Interviewer: An aspartate sits on a helix at the centre of this site, with two leucines about a turn away. The target is a TIGR00730 family Rossman fold protein: MTIRSCSVFCGSRPGHDPAHMQVARALGTALGEAGLTLVYGGGTAGLMGAVADATLLAGGTVKGIIPRFLEAQEILHEGVTDLEVTEDMPSRKARLFEEADAYVILPGGFGTFDEFMEVLVNRQLGLSQRPIIILNTNGWADPLIALLQATQAQGFADAGAETLYEVVTDVPSVMRRLKKPSRA

The starting design is a 72-residue minibinder: SEEKKKEIAEILGKDPALVRLAVLGKRRRNLSIKELLKIAERAGHKFSEKEVKEVLEKFSLEEIEEVIEEEI

Here is the predicted structure of the unmutated complex.
Amino acid sequence: MTIRSCSVFCGSRPGHDPAHMQVARALGTALGEAGLTLVYGGGTAGLMGAVADATLLAGGTVKGIIPRFLEAQEILHEGVTDLEVTEDMPSRKARLFEEADAYVILPGGFGTFDEFMEVLVNRQLGLSQRPIIILNTNGWADPLIALLQATQAQGFADAGAETLYEVVTDVPSVMRRLKKPSRA
Amino acid sequence: SEEKKKEIAEILGKDPALVRLAVLGKRRRNLSIKELLKIAERAGHKFSEKEVKEVLEKFSLEEIEEVIEEEI
């Protein structure tokens, strides 16, 4: 299956290391130039806004998925190419997962980890075959990866669990992975 | 015209993001110049309102796209 869309799970803050905003912008630019649709939560803040706006500026398609209560409060990115409104936060999360052919993880808060873990579990259970790519700029994800490895080593995840996600360190490596079929 | 094509090509060589922003603004007519400036800033590019207005007002989408296609 050809990858045509990608969700990016990342923080709504820029973080303290300026490299994270630079990578978010580079990723968004690369997605737009490659003609991939960015699927995301519809906000304008932090790394999330940087990915979305870099994708738009590169001529790309950006789909925002926002729950009804945030639309009613007019807290949304007016520049998105396409907008889908969901009934609540759980359905927004489900739609973010279903609309994307692949997932890229950038630095973020607990919501980013929640989204990552849910797509990871879905892949573990065979409910999805979609690639999960951690873009580990400057080692930000090393503690997370160490926890995942420890979980497997302690017997709480099966042998081969490390194949459920991929770790790369730069945007070109993300893009090379996205050009492969979803059943890598 | 050839004069406009040369002008666009000069801008594209110096400031590719400005040309891309102008294309976005022409394709997305619902975006105000204020929102275009915010999109550029979040994408890492800071432009003045004057710079963006001048490109939007002086060139058509077709003129810009023709130059982009010729410049590869």

How do they meet?

Designer: The structures, and every verdict on whether binding gains, loses or holds steady, are computed rather than measured. That aspartate, target D53, forms a salt bridge with binder R42 and lies against I39 and A43, all in binder helix 3. From helix 2, R20 and L21 rest on target L57, and L24 on target L56. Binder R28, in a loop, hydrogen-bonds to the target's backbone.

Interviewer: What does K38→E do in the binder?

Designer: It is predicted to impair binding, so it is dropped. Both side chains only graze target D53 from helix 3. Binder L31 gains packing on target G79, while binder L24 loses target L56. That loss may matter, but the cause is uncertain.

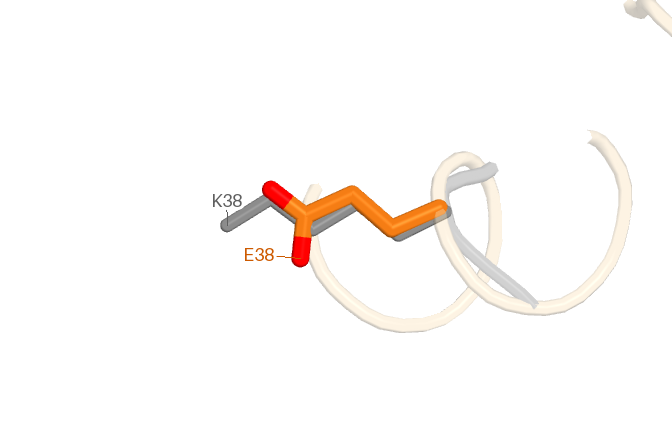
K38→E, with no target residue near enough to draw; close-ups show old side chains in gray, new ones in orange and target residues in blue. The close-ups each come from a single predicted structure, whose polar contacts are dashed; the description keeps to bonds found in a majority of the models.

Interviewer: And L36→V/I39→M?

Designer: This mutant ranks worse than the start and cannot be placed reliably. In helix 3, L36 has no lasting target contact, whereas I39 rests on target D53. Flexible methionine may fit there less well, or valine may weaken the binder's own packing.

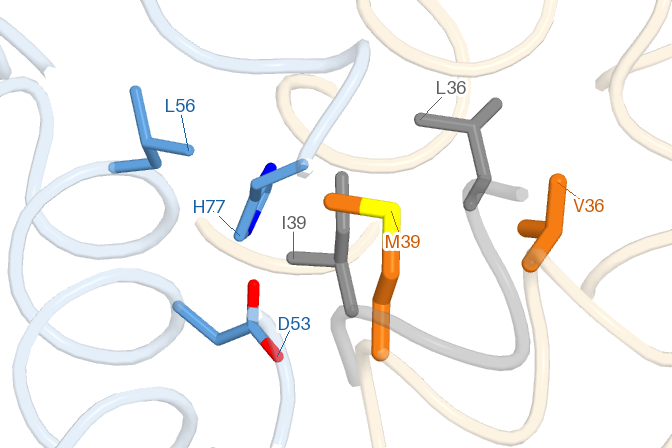
L36→V/I39→M with target D53, L56 and H77.

Interviewer: What about R20→M/A43→I?

Designer: Predicted affinity falls sharply, and the binding arrangement becomes uncertain. Binder R20 originally lies on target L57, and A43 fits against target D53 and A54. Isoleucine may crowd that close approach, though either substitution could be responsible.

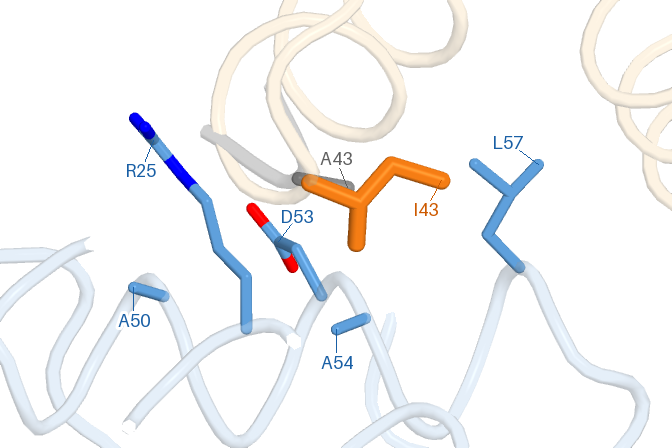
A43→I laid onto the earlier pose, with target R25, A50, D53, A54 and L57.

Interviewer: How does L61→E fare?

Designer: It ranks about the same. Neither residue at this helix 5 position keeps contact with the target, which fits the result. The start remains the best design so far.

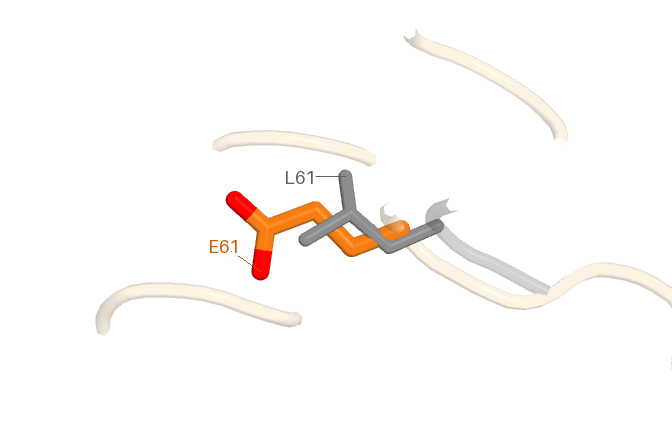
L61→E, with no target residue near enough to draw.

Interviewer: And R28→Q/I39→N?

Designer: That mutant is far less likely to bind, by the model, and has no dependable placement. Binder R28 normally hydrogen-bonds to the backbone of target G79 and V80. Shorter glutamine may not reach, and asparagine gives up the nonpolar bulk that I39 sets against target D53. Their effects cannot be separated.

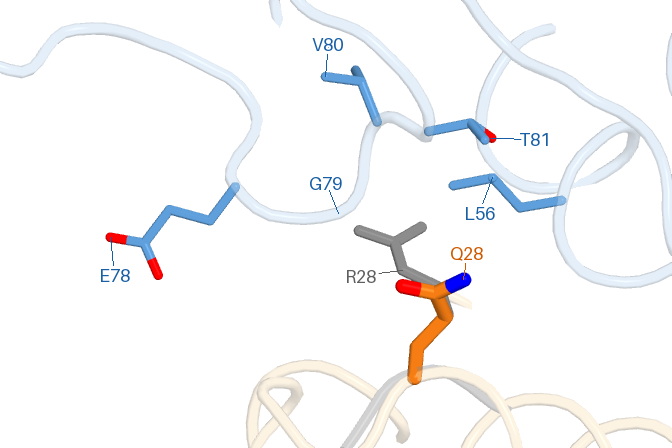
R28→Q laid onto the earlier pose, with target L56, E78, G79, V80 and T81.

Interviewer: What happens with A43→R?

Designer: It is predicted to destabilize the complex greatly, leaving no trustworthy geometry. This single substitution isolates binder position 43. Alanine's methyl group nestles against target D53 and A54, where there is probably no room for arginine, even with a charge complementary to the aspartate.

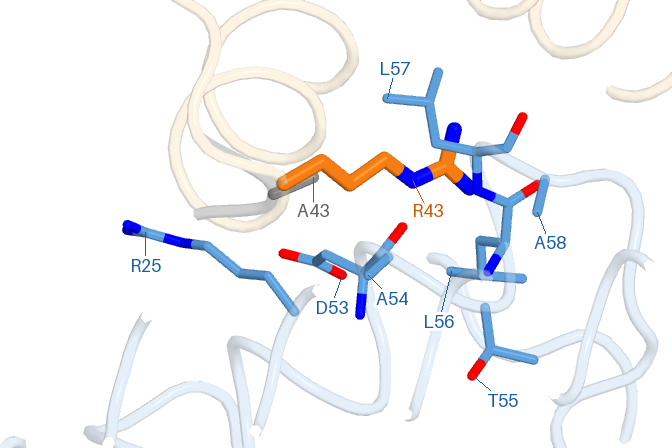
A43→R laid onto the earlier pose, with target R25 and D53 through A58.

Interviewer: And A17→L/I33→P?

Designer: It ranks worse, with its position on the target unresolved. Binder A17, in helix 2, only brushes target L57, and binder I33 makes no steady contact. Leucine might crowd the interface edge, or proline disturb helix 3, but the contacts don't settle it.

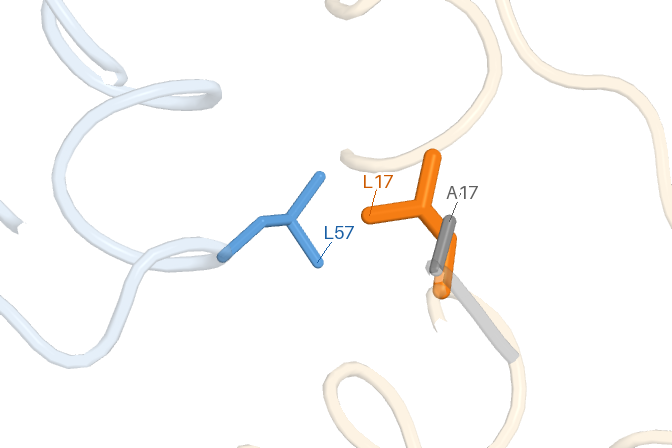
A17→L with target L57.

Interviewer: What of R28→Y/G44→W?

Designer: Predicted affinity drops steeply, and no clear docking emerges. Tyrosine is unlikely to reproduce arginine's hydrogen bonds to target G79 and V80. Binder G44 just reaches target R25 from a loop, where tryptophan could clash or restrict the backbone. Either could explain the loss.

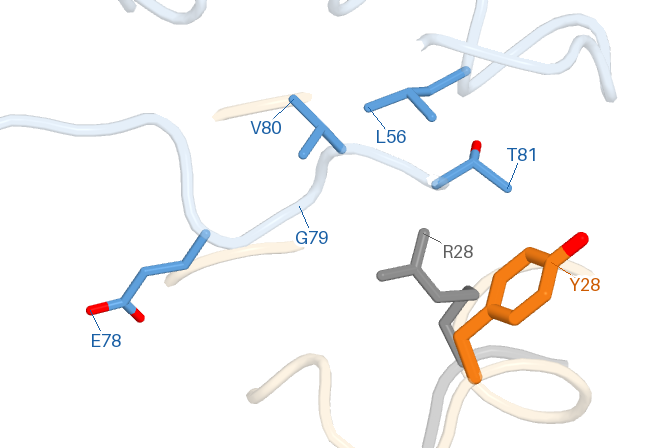
R28→Y laid onto the earlier pose, with target L56, E78, G79, V80 and T81.

Interviewer: How about E35→Q/I72→V?

Designer: The pair is predicted to improve binding, making this the best design so far. Binder E35, in helix 3, puts a negative charge near target E78. Glutamine is similar in size but neutral, and touches E78 only lightly. The binder's terminal residue has no steady contact either way, so relief of repulsion is the likelier explanation, though it isn't isolated.

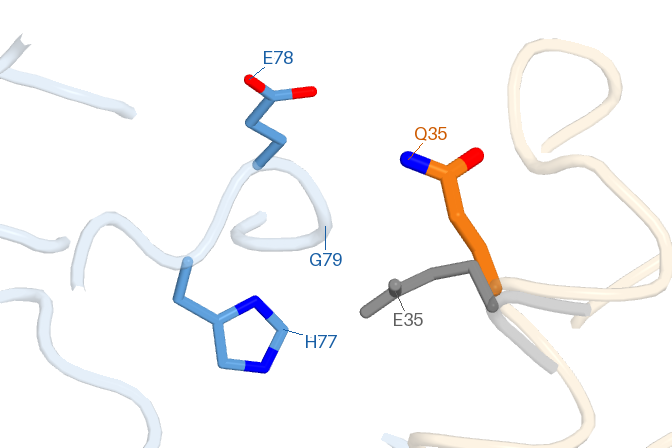
E35→Q with target H77, E78 and G79.

Interviewer: From there, what does Q35→E/A43→T do?

Designer: It ranks far worse and lacks a reliable pose. It restores the acid that lay near target E78 and puts a branched side chain where alanine meets target D53 and A54. Both repulsion and crowding may contribute.

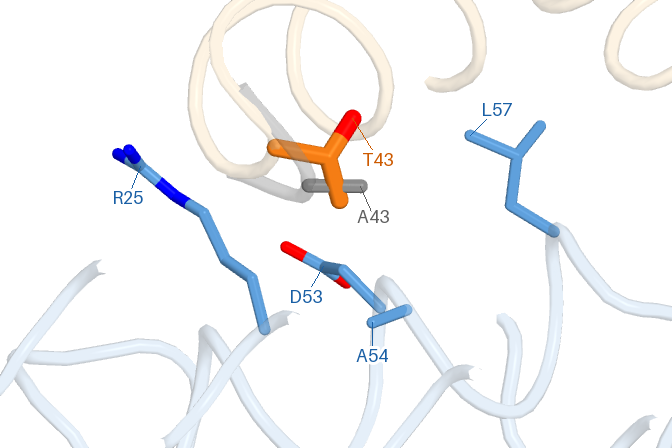
A43→T with target R25, D53, A54 and L57.

Interviewer: And G25→M/A43→T?

Designer: By the model, binding becomes much less likely, and the placement is doubtful. Binder Q35 is retained here, so suspicion grows that threonine fits poorly against target D53 and A54. Still, binder G25, which has no steady target contact, may lack room for methionine in helix 2.

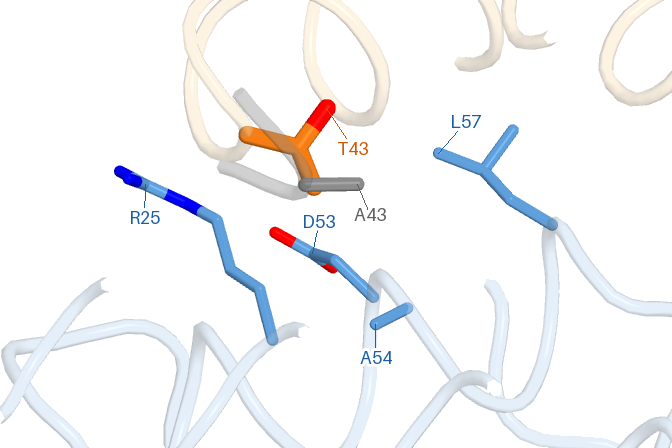
A43→T in this mutant, with target R25, D53, A54 and L57.

Interviewer: What comes of P16→L?

Designer: Predicted affinity rises, and the substitution is kept. Neither residue holds onto the target, but nearby binder R20 gains packing on target A58. Replacing proline may let helix 2 settle differently, an indirect benefit.

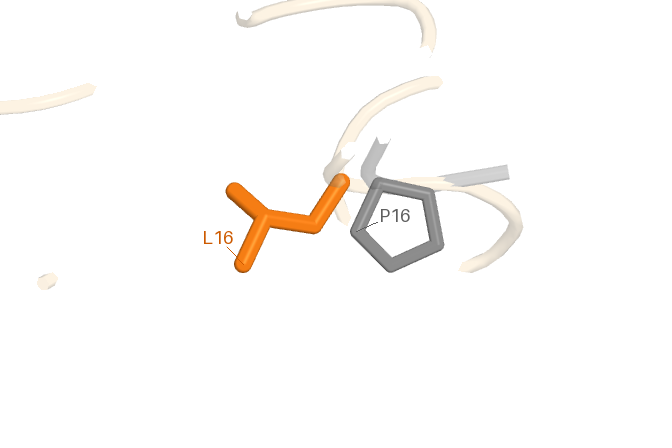
P16→L, with no target residue near enough to draw.

Interviewer: And K38→E/I64→M?

Designer: This mutant ranks better, and both substitutions carry forward. Binder position 38 still only skims target D53, and position 64, in helix 5, has no steady contact before or after. K38→E alone ranks worse on the starting design, so methionine or the changed background may make the difference. The contacts don't explain it.

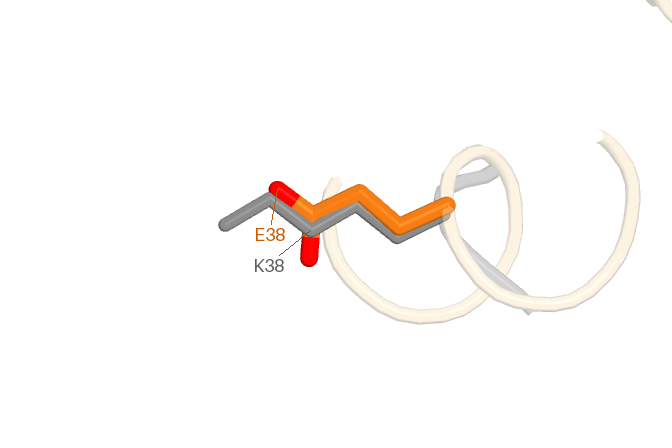
K38→E, with no target residue near enough to draw.

Interviewer: What about L31→A/R42→K?

Designer: It is predicted to impair binding severely, with no convincing bound arrangement. Binder R42 packs against target T44 and D53, salt-bridges D53, and hydrogen-bonds through its backbone to target R25. Lysine keeps the charge but lacks the broad, flat guanidinium group, which may matter here. However, alanine also trims binder L31, a loop residue lightly touching target E78 and G79.

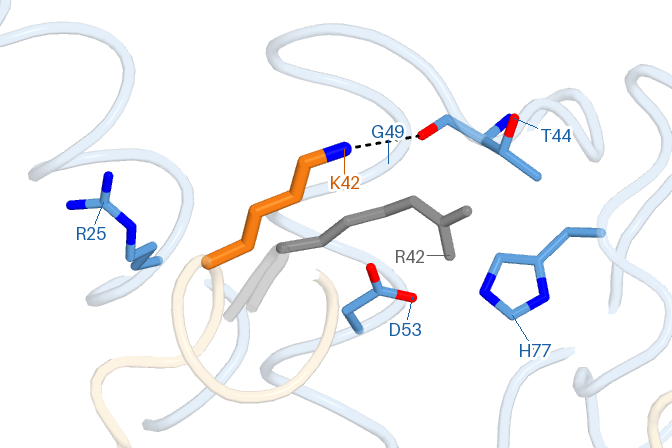
R42→K with target R25, T44, G49, D53 and H77.

Interviewer: And N30→D/L56→M?

Designer: Together they are predicted to stabilize the complex, and both are kept. Binder N30 brushes target E78 from a loop, while aspartate there has no lasting contact. Binder position 56, in helix 4, has none with either residue. Nothing in these contacts accounts for the gain.

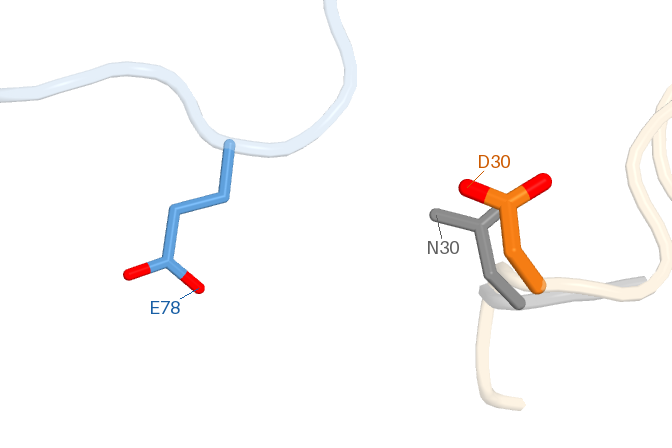
N30→D with target E78.

Interviewer: How does R20→K/A43→I do?

Designer: It ranks far worse than the best design so far. By now binder R20 packs against target E33, L57 and A58 and salt-bridges E33; lysine keeps only the bridge and the L57 contact. Isoleucine adds target R25, A50 and L57 to alanine's contacts, while binder R42 loses its backbone hydrogen bond to target R25 and gains a hydrogen bond to target H77. The added bulk may displace helix 3 despite the extra contacts, though lysine could share the blame.

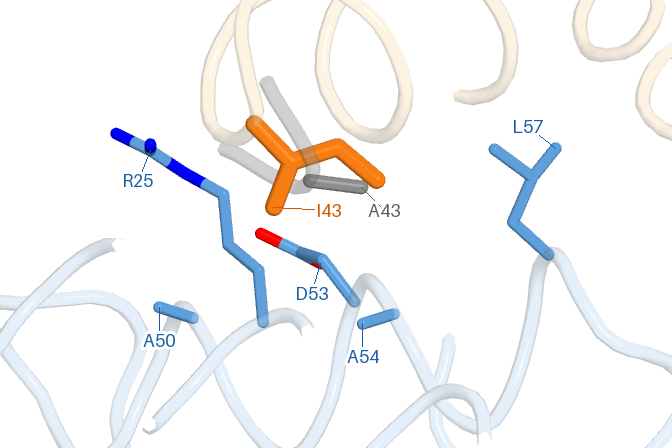
A43→I with target R25, A50, D53, A54 and L57.

Interviewer: Which design is best overall?

Designer: The one carrying P16→L/N30→D/E35→Q/K38→E/L56→M/I64→M/I72→V. It ranks far better than the start, and its interface is predicted with confidence. Its sequence is: SEEKKKEIAEILGKDLALVRLAVLGKRRRDLSIKQLLEIAERAGHKFSEKEVKEVMEKFSLEEMEEVIEEEV

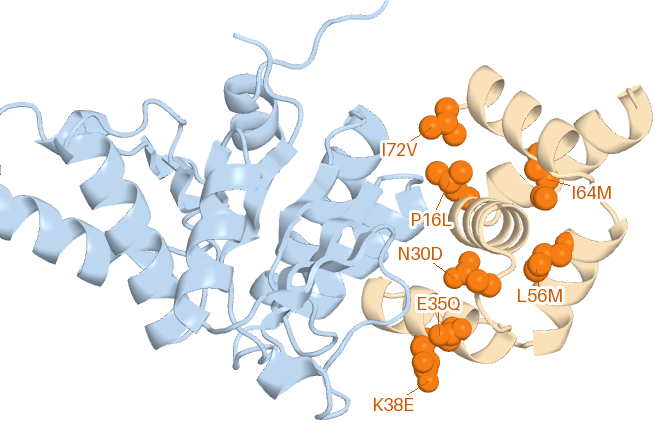
The final complex, with the target pale blue, the binder pale orange and side chains that differ from the start as orange spheres.

Interviewer: What does this target want from a binder?

Designer: Around target D53, the predictions favor arginine at binder position 42 for the salt bridge and packing, isoleucine at 39, and a small alanine at 43. They favor arginine at binder position 28 to reach the backbone of target G79 and V80. Binder leucines 21 and 24 cover target L57 and L56, while binder R20 combines packing with a salt bridge to target E33. Near target E78, a neutral residue appears preferable at binder position 35.

The clearest thing to avoid is bulk at binder position 43, since every mutant enlarging it ranks far worse. Replacing the interface arginines also looks unfavorable, even with lysine, although that evidence comes from paired substitutions. The predicted gains all come from the rim of the interface or beyond it, with the central residues left intact.